The target is a DUF4232 domain-containing protein from an unclassified Streptomyces.

Target sequence: MTFTASPAEPTTSSYLLKVTNKTGKPCRVLGHPVVTFGALDGQAKKRGSAPGIEEAIRLAPGQSAYAGLMGGLKSGTSKTVSSIALTMDTESDLAQAPLKASTPGLTVATGNSVTAWMDNAEDALSL

Starting minibinder: SRRPRTAKERLEVFERMLRKEMRNLKAAIDAGDEVRARMYAGKIIMYFKVLLPDILETYERELQ

This is the structural model for those sequences.
């Protein structure tokens, strides 16, 4: 799996998360990405519902899944981080190190959230 | 499994998303809500910077 986080909307510190199946076999991605913000405690809150295991997104080799990450609005209590770590649940039973991405100036507030995995970038960005 | 969207189908979704955020931006401006106005404008900018190029890649693959 490869992981990218593309800056999307700066006011809410929104990023488009993308993972691509680089293996030679189909895999499934389930639920929401588990995202941690730099060295901060906790993980991004879940936004929206995820399909059950029977409707999990299936990725053929070379295919991608997407999620929308929102750090939140700047405020007097918000914090800034320069990276995120992604943990994902796949059909593989291999222990995987968290996948990291650089996020210079990412604002983290109580309104942070991440969508479930989705088939299309536009779906992830519309939630 | 489901079928991938064509570039045209993705563009139709893009157009609906854009129309929605345009309405939201106008309403925020009318309400004097500067924070929300900046957020909605940022979403519109993001759709063009991130989403539209991705849709174009789908179209280019369809031409091959």
């Amino acid at each position: 799996m490869t992981f990218t986080a593309s800056p999307a909307e700066p006011t809410t510190s929104s990023y488009l998360l993308k993972v691509t199946n680089k293996t030679g076999k189909p895999c499934r991605v389930l639920g929401h990405p588990v995202v941690t913000f730099g060295a901060l405690d906790g993980q991004a809150k879940k936004r929206g519902s995820a399909p059950g295991i029977e409707e999990a997104i299936r990725l053929a080799p070379g295919q991608s899944a997407y999620a929308g990450l929102m750090g939140g609005l700047k405020s007097g209590t918000s914090k800034t981080v320069s990276s995120i770590a992604l943990t994902m649940d796949t059909e593989s039973d291999l222990a995987q190190a968290p996948l990291k991405a650089s996020t210079p100036g990412l604002t983290v507030a109580t309104g942070n959230s991440v969508t479930a995995w989705m088939d299309n970038a536009e779906d992830a960005l519309s939630l | 499994s489901r079928r991938p969207r064509t570039a045209k189908e993705r563009l139709e979704v893009f157009e609906r998303m854009l129309r929605k955020e345009m309405r939201n931006l106008k309403a925020a401006i009318d309400a004097g809500d500067e924070v929300r106005a900046r957020m909605y404008a940022g979403k519109i900018i993001m759709y063009f910077k991130v989403l539209l190029p991705d849709i174009l890649e789908t179209y280019e693959r369809e031409l091959q």

All structures and outcomes here come from computed predictions of the interface, not from measurements.

Round 1 tries R2Y/R5Y/M17L on the starting design, the first parent. Arg2 forms a salt bridge with target Asp119, Arg5 bridges to target Glu122 and Asp123, and Met17 lies against target Glu122 and Ser126. Carrying these mutations, the binder is predicted to bind worse than the parent. It has no reliable placement, perhaps because neutral tyrosines cannot replace the charge pairs.

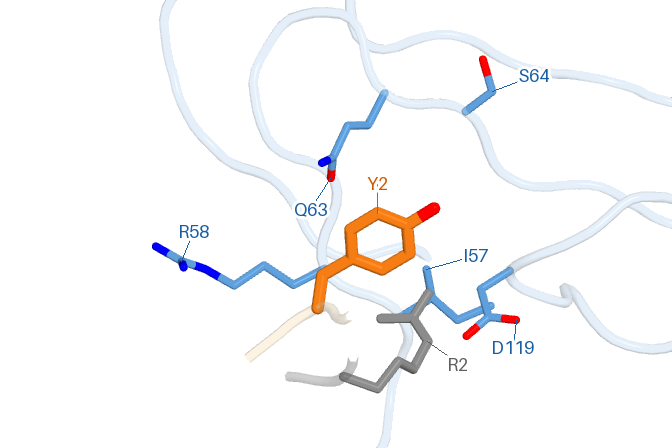
R2Y near target Arg58 and Asp119, with the old side chain gray, the new one orange and target residues blue. In every panel, a dashed line is a polar contact in that particular model; only those that persist from model to model count as bonds in the text.

Round 2 is R5Y/R10A/V13L. Arg5 and Arg10 both pair with target Glu122, which Val13 also touches. If these mutations are introduced, binding is expected to weaken sharply. The binding mode becomes uncertain, plausibly because that carboxylate loses its positive partners.

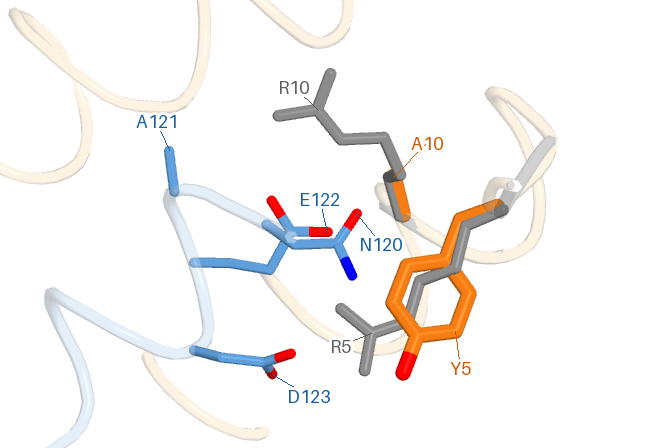
R5Y/R10A, laid onto the parent's pose, beside target Asn120, Glu122 and Asp123.

Round 3 is M39A/L51Y/D54I. Leu51 sits against target Ala121, Glu122 and Leu125, while Met39 grazes target Glu9 and Thr11, and Asp54 grazes target Tyr66 and Ala121. The variant is modelled as a severely compromised binder, with no dependable pose. Tyrosine may be too bulky at 51, though no mutation is isolated.

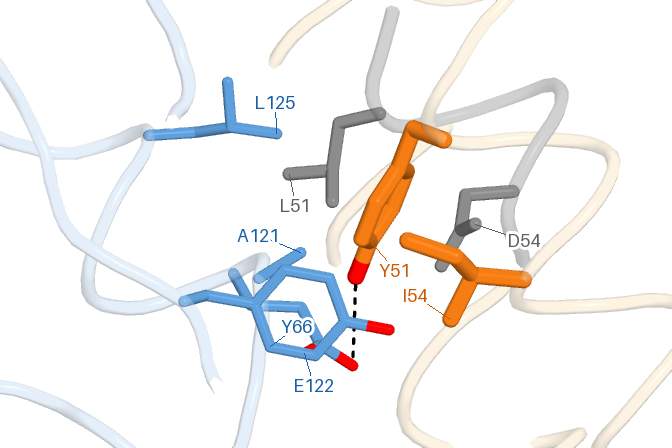
L51Y/D54I with target Tyr66, Ala121, Glu122 and Leu125.

Round 4 tests R2Q alone, at the loop arginine that pairs with target Asp119. Relative to the parent, it seems to leave predicted complex formation unaffected. Gln2 only brushes Asp119, and binder Met39 settles against target Thr11. This salt bridge appears dispensable.

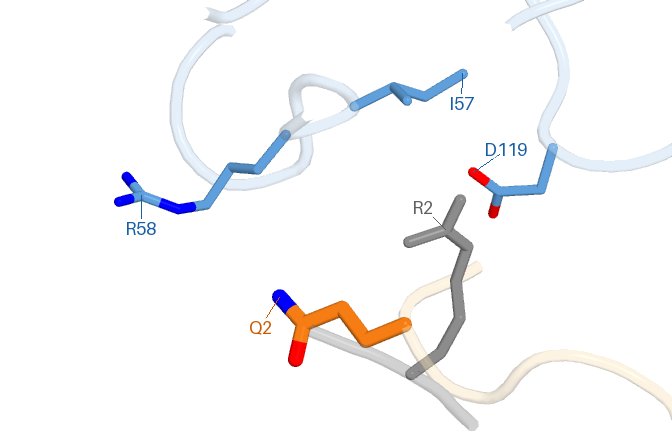
R2Q near target Ile57, Arg58 and Asp119.

Round 5 combines R2Q/M46V/D54L. Alongside the Arg2 salt bridge, this changes Met46, which rests on target Ala8 and Leu125, and Asp54, at the edge of target Tyr66 and Ala121. My reading of the prediction is that binding strengthens greatly, and this becomes the parent. Gln2 moves to target Arg58, Val46 keeps the methionine's partners, Leu54 skims Ala121, and binder Val50 now meets Leu125. Since R2Q alone is neutral, the gain probably involves the second helix, whose face becomes less polar.

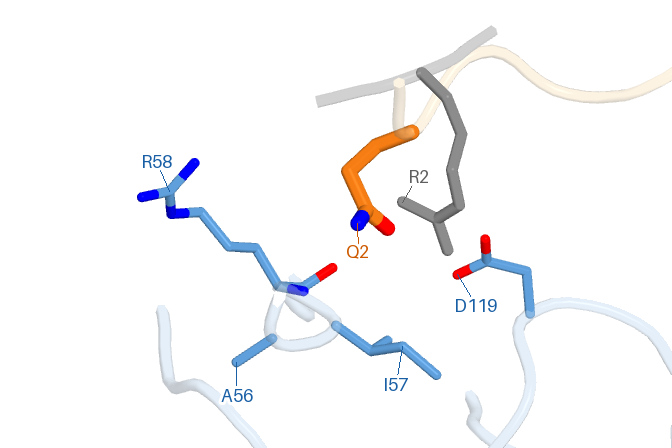
R2Q with target Ala56, Ile57, Arg58 and Asp119.

Round 6 is Q2V/R5A/G42L. Gln2 touches target Arg58, Arg5 pairs with target Glu122 and Asp123, and Gly42 lies near target Glu9. The predicted direction for binding is steeply downward. No convincing complex emerges; lost salt bridges or crowding at 42 could each be responsible.

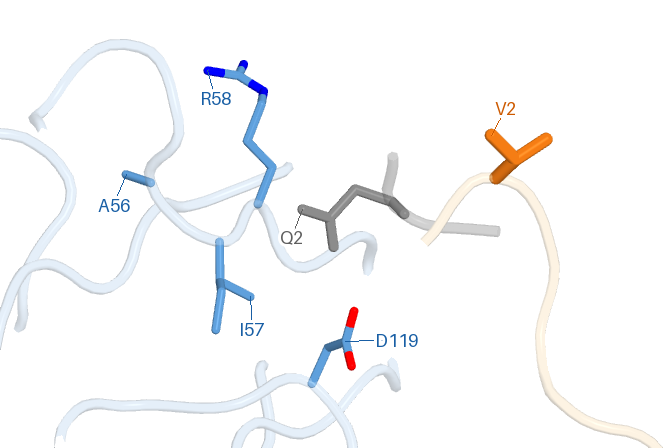
Q2V near target Ala56, Ile57, Arg58 and Asp119.

Round 7 tries R36Y, at a second-helix position with no steady target contact. With this mutation, the binder is predicted to bind better than the parent, and replaces it. Tyr36 makes no lasting contact in this model either, so the contacts do not explain the gain.

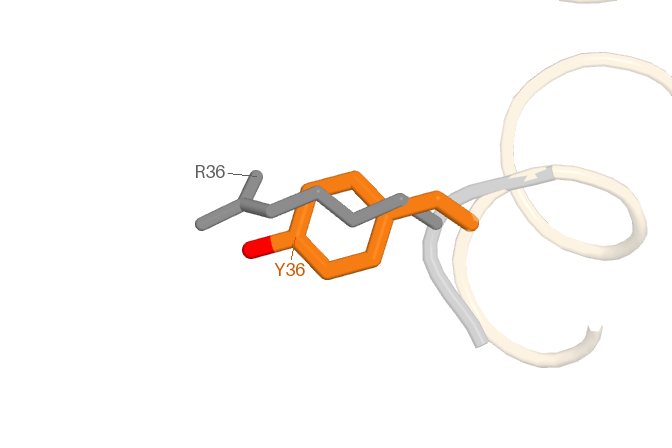
R36Y, with no target residue close enough to be drawn.

Round 8 tries S1Y, where the terminal serine brushes target Asp119. If it is introduced, binding is expected to weaken considerably. Tyr1 finds no stable partner, binder Arg5 trades packing on target Asn120 for a hydrogen bond, and binder Met39 reaches target Glu9. These small shifts hardly account for so large a loss.

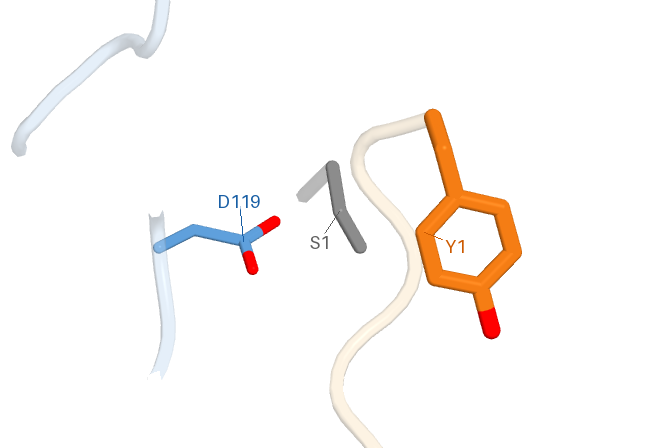
S1Y beside target Asp119.

Round 9 is R10F/V35I/R38E. Arg10 bridges to target Glu122, Val35 contacts target Leu73, and Arg38 skirts target Glu9 and Thr11. In the prediction, the variant behaves as a badly compromised binder whose placement is unresolved. Removing a salt bridge and putting a carboxylate near Glu9 probably both sit poorly with this acidic surface.

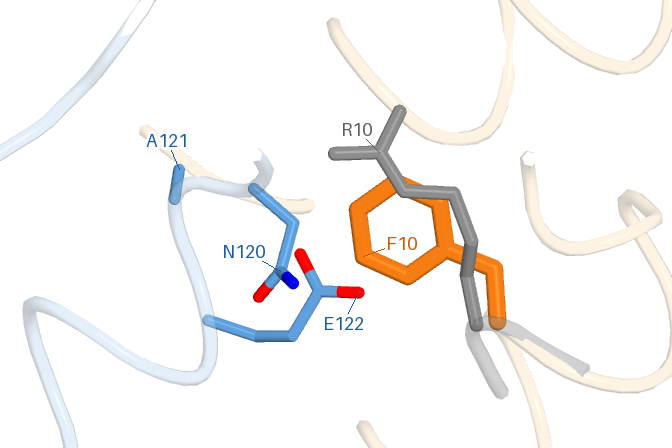
R10F with target Asn120, Ala121 and Glu122.

Round 10 tests L54D, returning the leucine that skims target Ala121 to aspartate. Relative to the parent, this strongly disfavors the modelled complex. Asp54 grazes target Tyr66 instead; binder Arg10 gains packing on target Glu122, while Arg5 loses its packing on target Asn120. This supports a role for Leu54 in round 5, possibly because a carboxylate is costly to shield from water beside an already acidic helix.

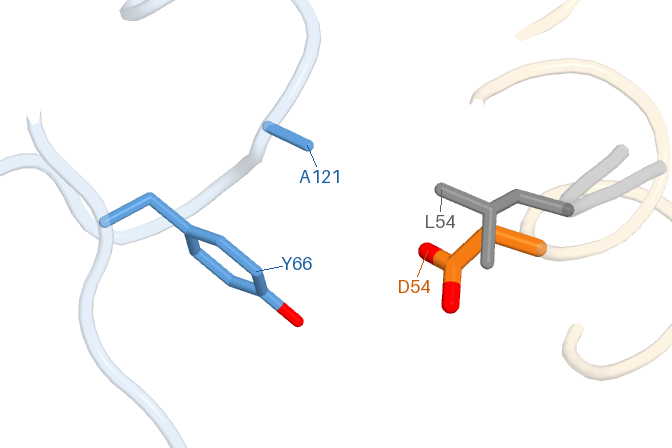
L54D with target Tyr66 and Ala121.

Round 11 is R10A/M17P/G42A. Arg10 pairs with target Glu122, Met17 spans target Glu122, Leu125 and Ser126, and Gly42 is close to target Glu9. From the model, my guess is that binding weakens greatly. The binder has no well-defined pose. Proline probably disrupts the first helix, on top of the lost salt bridge.

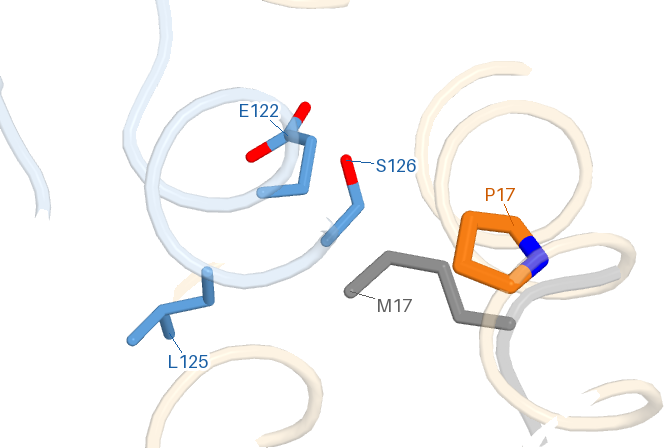
M17P, laid onto the parent's pose, with target Glu122, Leu125 and Ser126.

Round 12 is S1K/M17L/K43N. Ser1 brushes target Asp119, Met17 covers target Glu122, Leu125 and Ser126, and Lys43 lies along target Glu9. Predicted binding moves downward. Lys1 has no steady partner, Asn43 still touches Glu9, and Leu17 retains only Ser126. The shorter reach of leucine and the missing charge at 43 are both plausible causes.

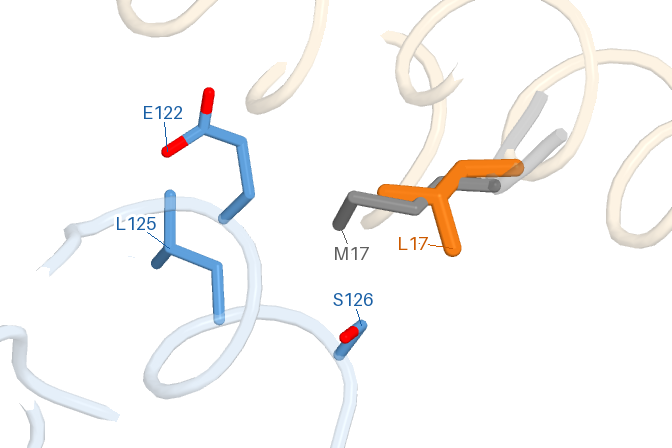
M17L with target Glu122, Leu125 and Ser126.

Round 13 is S1F/G42N/V46H. Ser1 and Gly42 lightly touch target Asp119 and Glu9 respectively, and Val46 rests on target Ala8 and Glu9. Carrying these mutations, the binder is predicted to bind far worse than the parent. It cannot be placed with confidence; larger polar groups at 42 and 46 may fit poorly against the target strand.

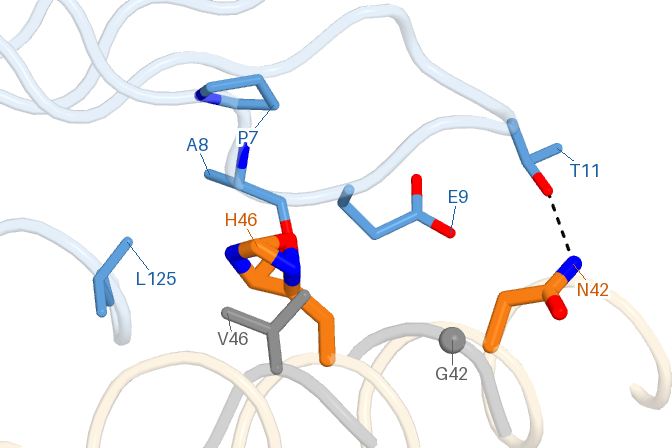
V46H/G42N with target Pro7, Ala8, Glu9, Thr11 and Leu125.

Round 14 is Q2L/R38L/K43E. Gln2 grazes target Arg58, Arg38 borders target Glu9 and Thr11, and Lys43 leans on Glu9. With these in place, binding is expected to fall sharply. Leu2 meets target Asp119, Leu38 loses contact, and Glu43 hydrogen-bonds to target Ser14, while binder Met39 leaves Thr11. Turning the region facing Glu9 from positive to negative is a likely cause.

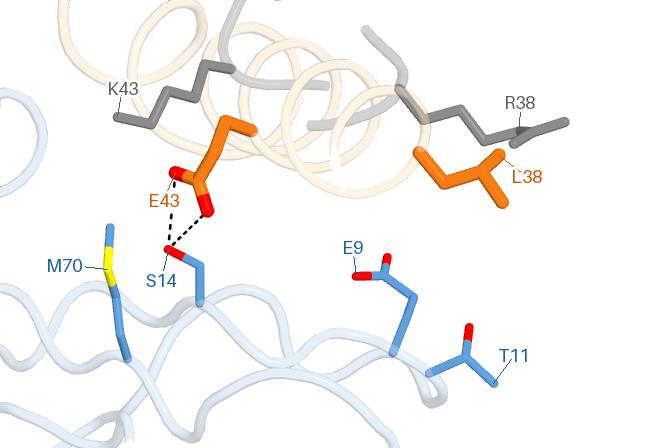
K43E/R38L with target Glu9, Thr11, Ser14 and Met70.

Round 15 tests L51T, at the leucine lying against target Ala121, Glu122 and Leu125. The variant is predicted to be a heavily compromised binder. The pose shifts: Thr51 and binder Lys43 hydrogen-bond to target Ser126, while binder Arg5 loses its salt bridge to Glu122 and Val13 its packing there. Threonine seems too small and polar to hold the helices in register, and the new hydrogen bonds do not compensate.

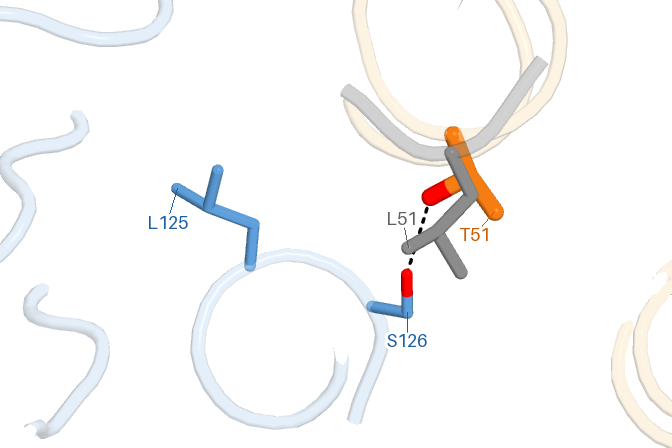
L51T with target Leu125 and Ser126, the old binder laid onto the new pose.

Round 16 is V35I/R38M/L54I. Val35 contacts target Leu73, Arg38 skirts target Glu9 and Thr11, and Leu54 skims target Ala121. Relative to the parent, the set appears to disfavor the computed complex strongly. Ile35 leaves Leu73, and both it and Met38 only graze Thr11; Ile54 stays near Ala121. The lost nonpolar contact, the lost charge or isoleucine's weaker helix preference could each contribute.

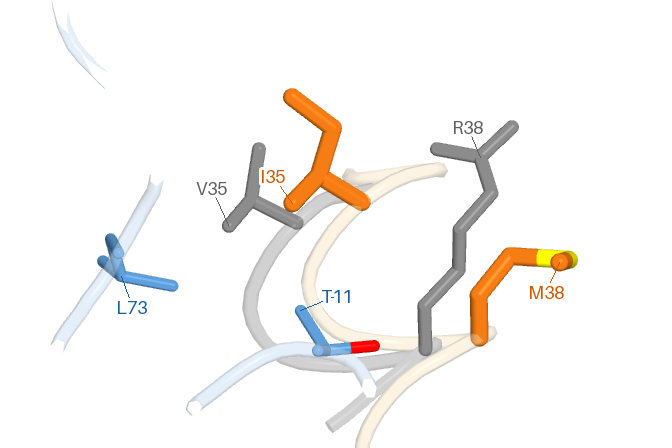
R38M/V35I with target Thr11 and Leu73.

Round 17 tries Y47H, where the tyrosine makes only glancing contact with target Leu125 and Ser126. I take the prediction to mean much weaker binding. No trustworthy pose remains, which such light contacts do not explain. The tyrosine may help support the binder's own fold.

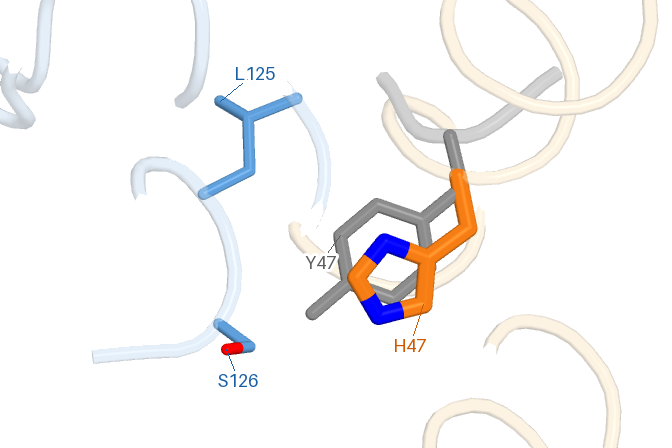
Y47H with target Leu125 and Ser126.

Round 18 is Q2R/M22A/V50I. Gln2 grazes target Arg58, Met22 has no steady target contact, and Val50 touches target Leu125. The direction of predicted binding is upward, and this becomes the parent. Arg2 regains its salt bridge to target Asp119, Ala22 stays clear of the target, and Ile50 keeps Leu125. Binder Arg10 and Met39 add packing on target Glu122 and Glu9 respectively. Isoleucine may fill the nonpolar patch better, but the credit cannot be divided.

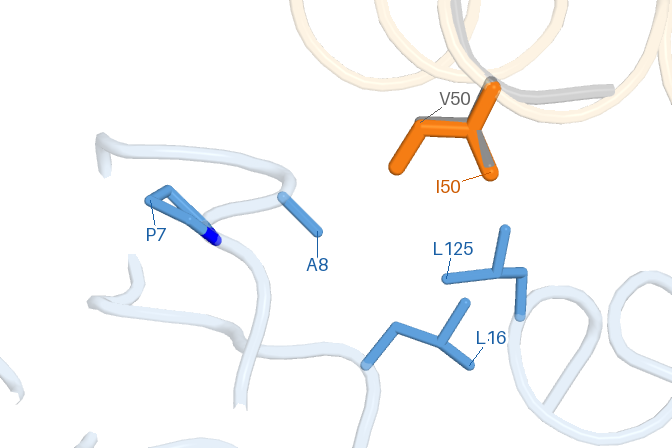
V50I with target Pro7, Ala8, Leu16 and Leu125.

Round 19 tests V13K, at the valine resting on target Glu122. Carrying it, the binder is predicted to bind far worse than the parent. Lys13 keeps that contact and adds a salt bridge to target Asp123, while binder Arg5 exchanges packing on target Asn120 for a hydrogen bond. The lysine may compete with Arg5 and Arg10, or be costly to bury in valine's place.

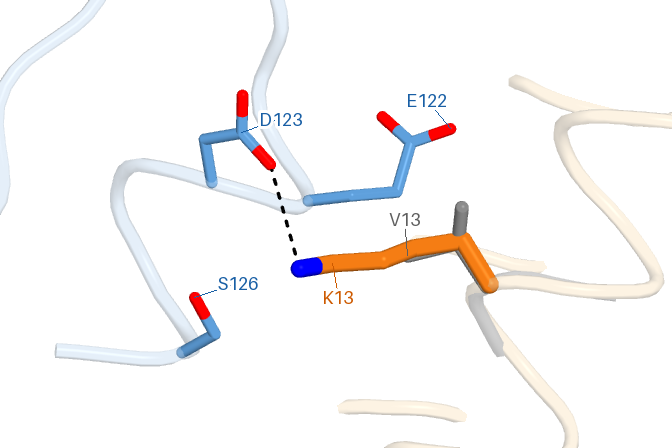
V13K with target Glu122, Asp123 and Ser126.

The best design is that of round 18, which differs from the start by M22A/R36Y/M46V/V50I/D54L. It has a confidently modelled interface, in which Tyr36 now contacts target Leu73, and it is predicted to bind far better than the starting design.

Final sequence: SRRPRTAKERLEVFERMLRKEARNLKAAIDAGDEVYARMYAGKIIVYFKILLPLILETYERELQ

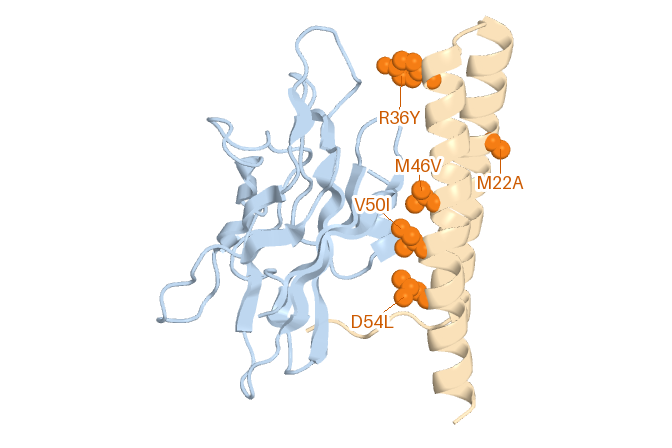
The final complex, with the target pale blue, the binder pale orange and side chains that differ from the start as orange spheres.

The predictions favor a binder that grips the target's Ala121 to Ser126 helix with both charged and nonpolar side chains. Binder Arg5 and Arg10 pair with target Glu122, and Arg5 also with Asp123; every variant replacing either fares worse, though always alongside other mutations. The salt bridge from Arg2 to target Asp119 looks optional. Binder Val13, Met17, Val46, Ile50 and Leu51 supply nonpolar packing across that helix and target Ala8, with leucine preferred to aspartate at nearby 54. Toward target Glu9, Thr11 and Thr12, the favored design keeps Met39, Gly42 and positive charges at 38 and 43, although none is tested alone.

The models argue against acidic side chains near the target's carboxylates, threonine at 51, histidine in place of Tyr47 and tyrosine at the N terminus. They also disfavor lysine at 13, where an extra salt bridge does not make up for giving up a compact nonpolar side chain.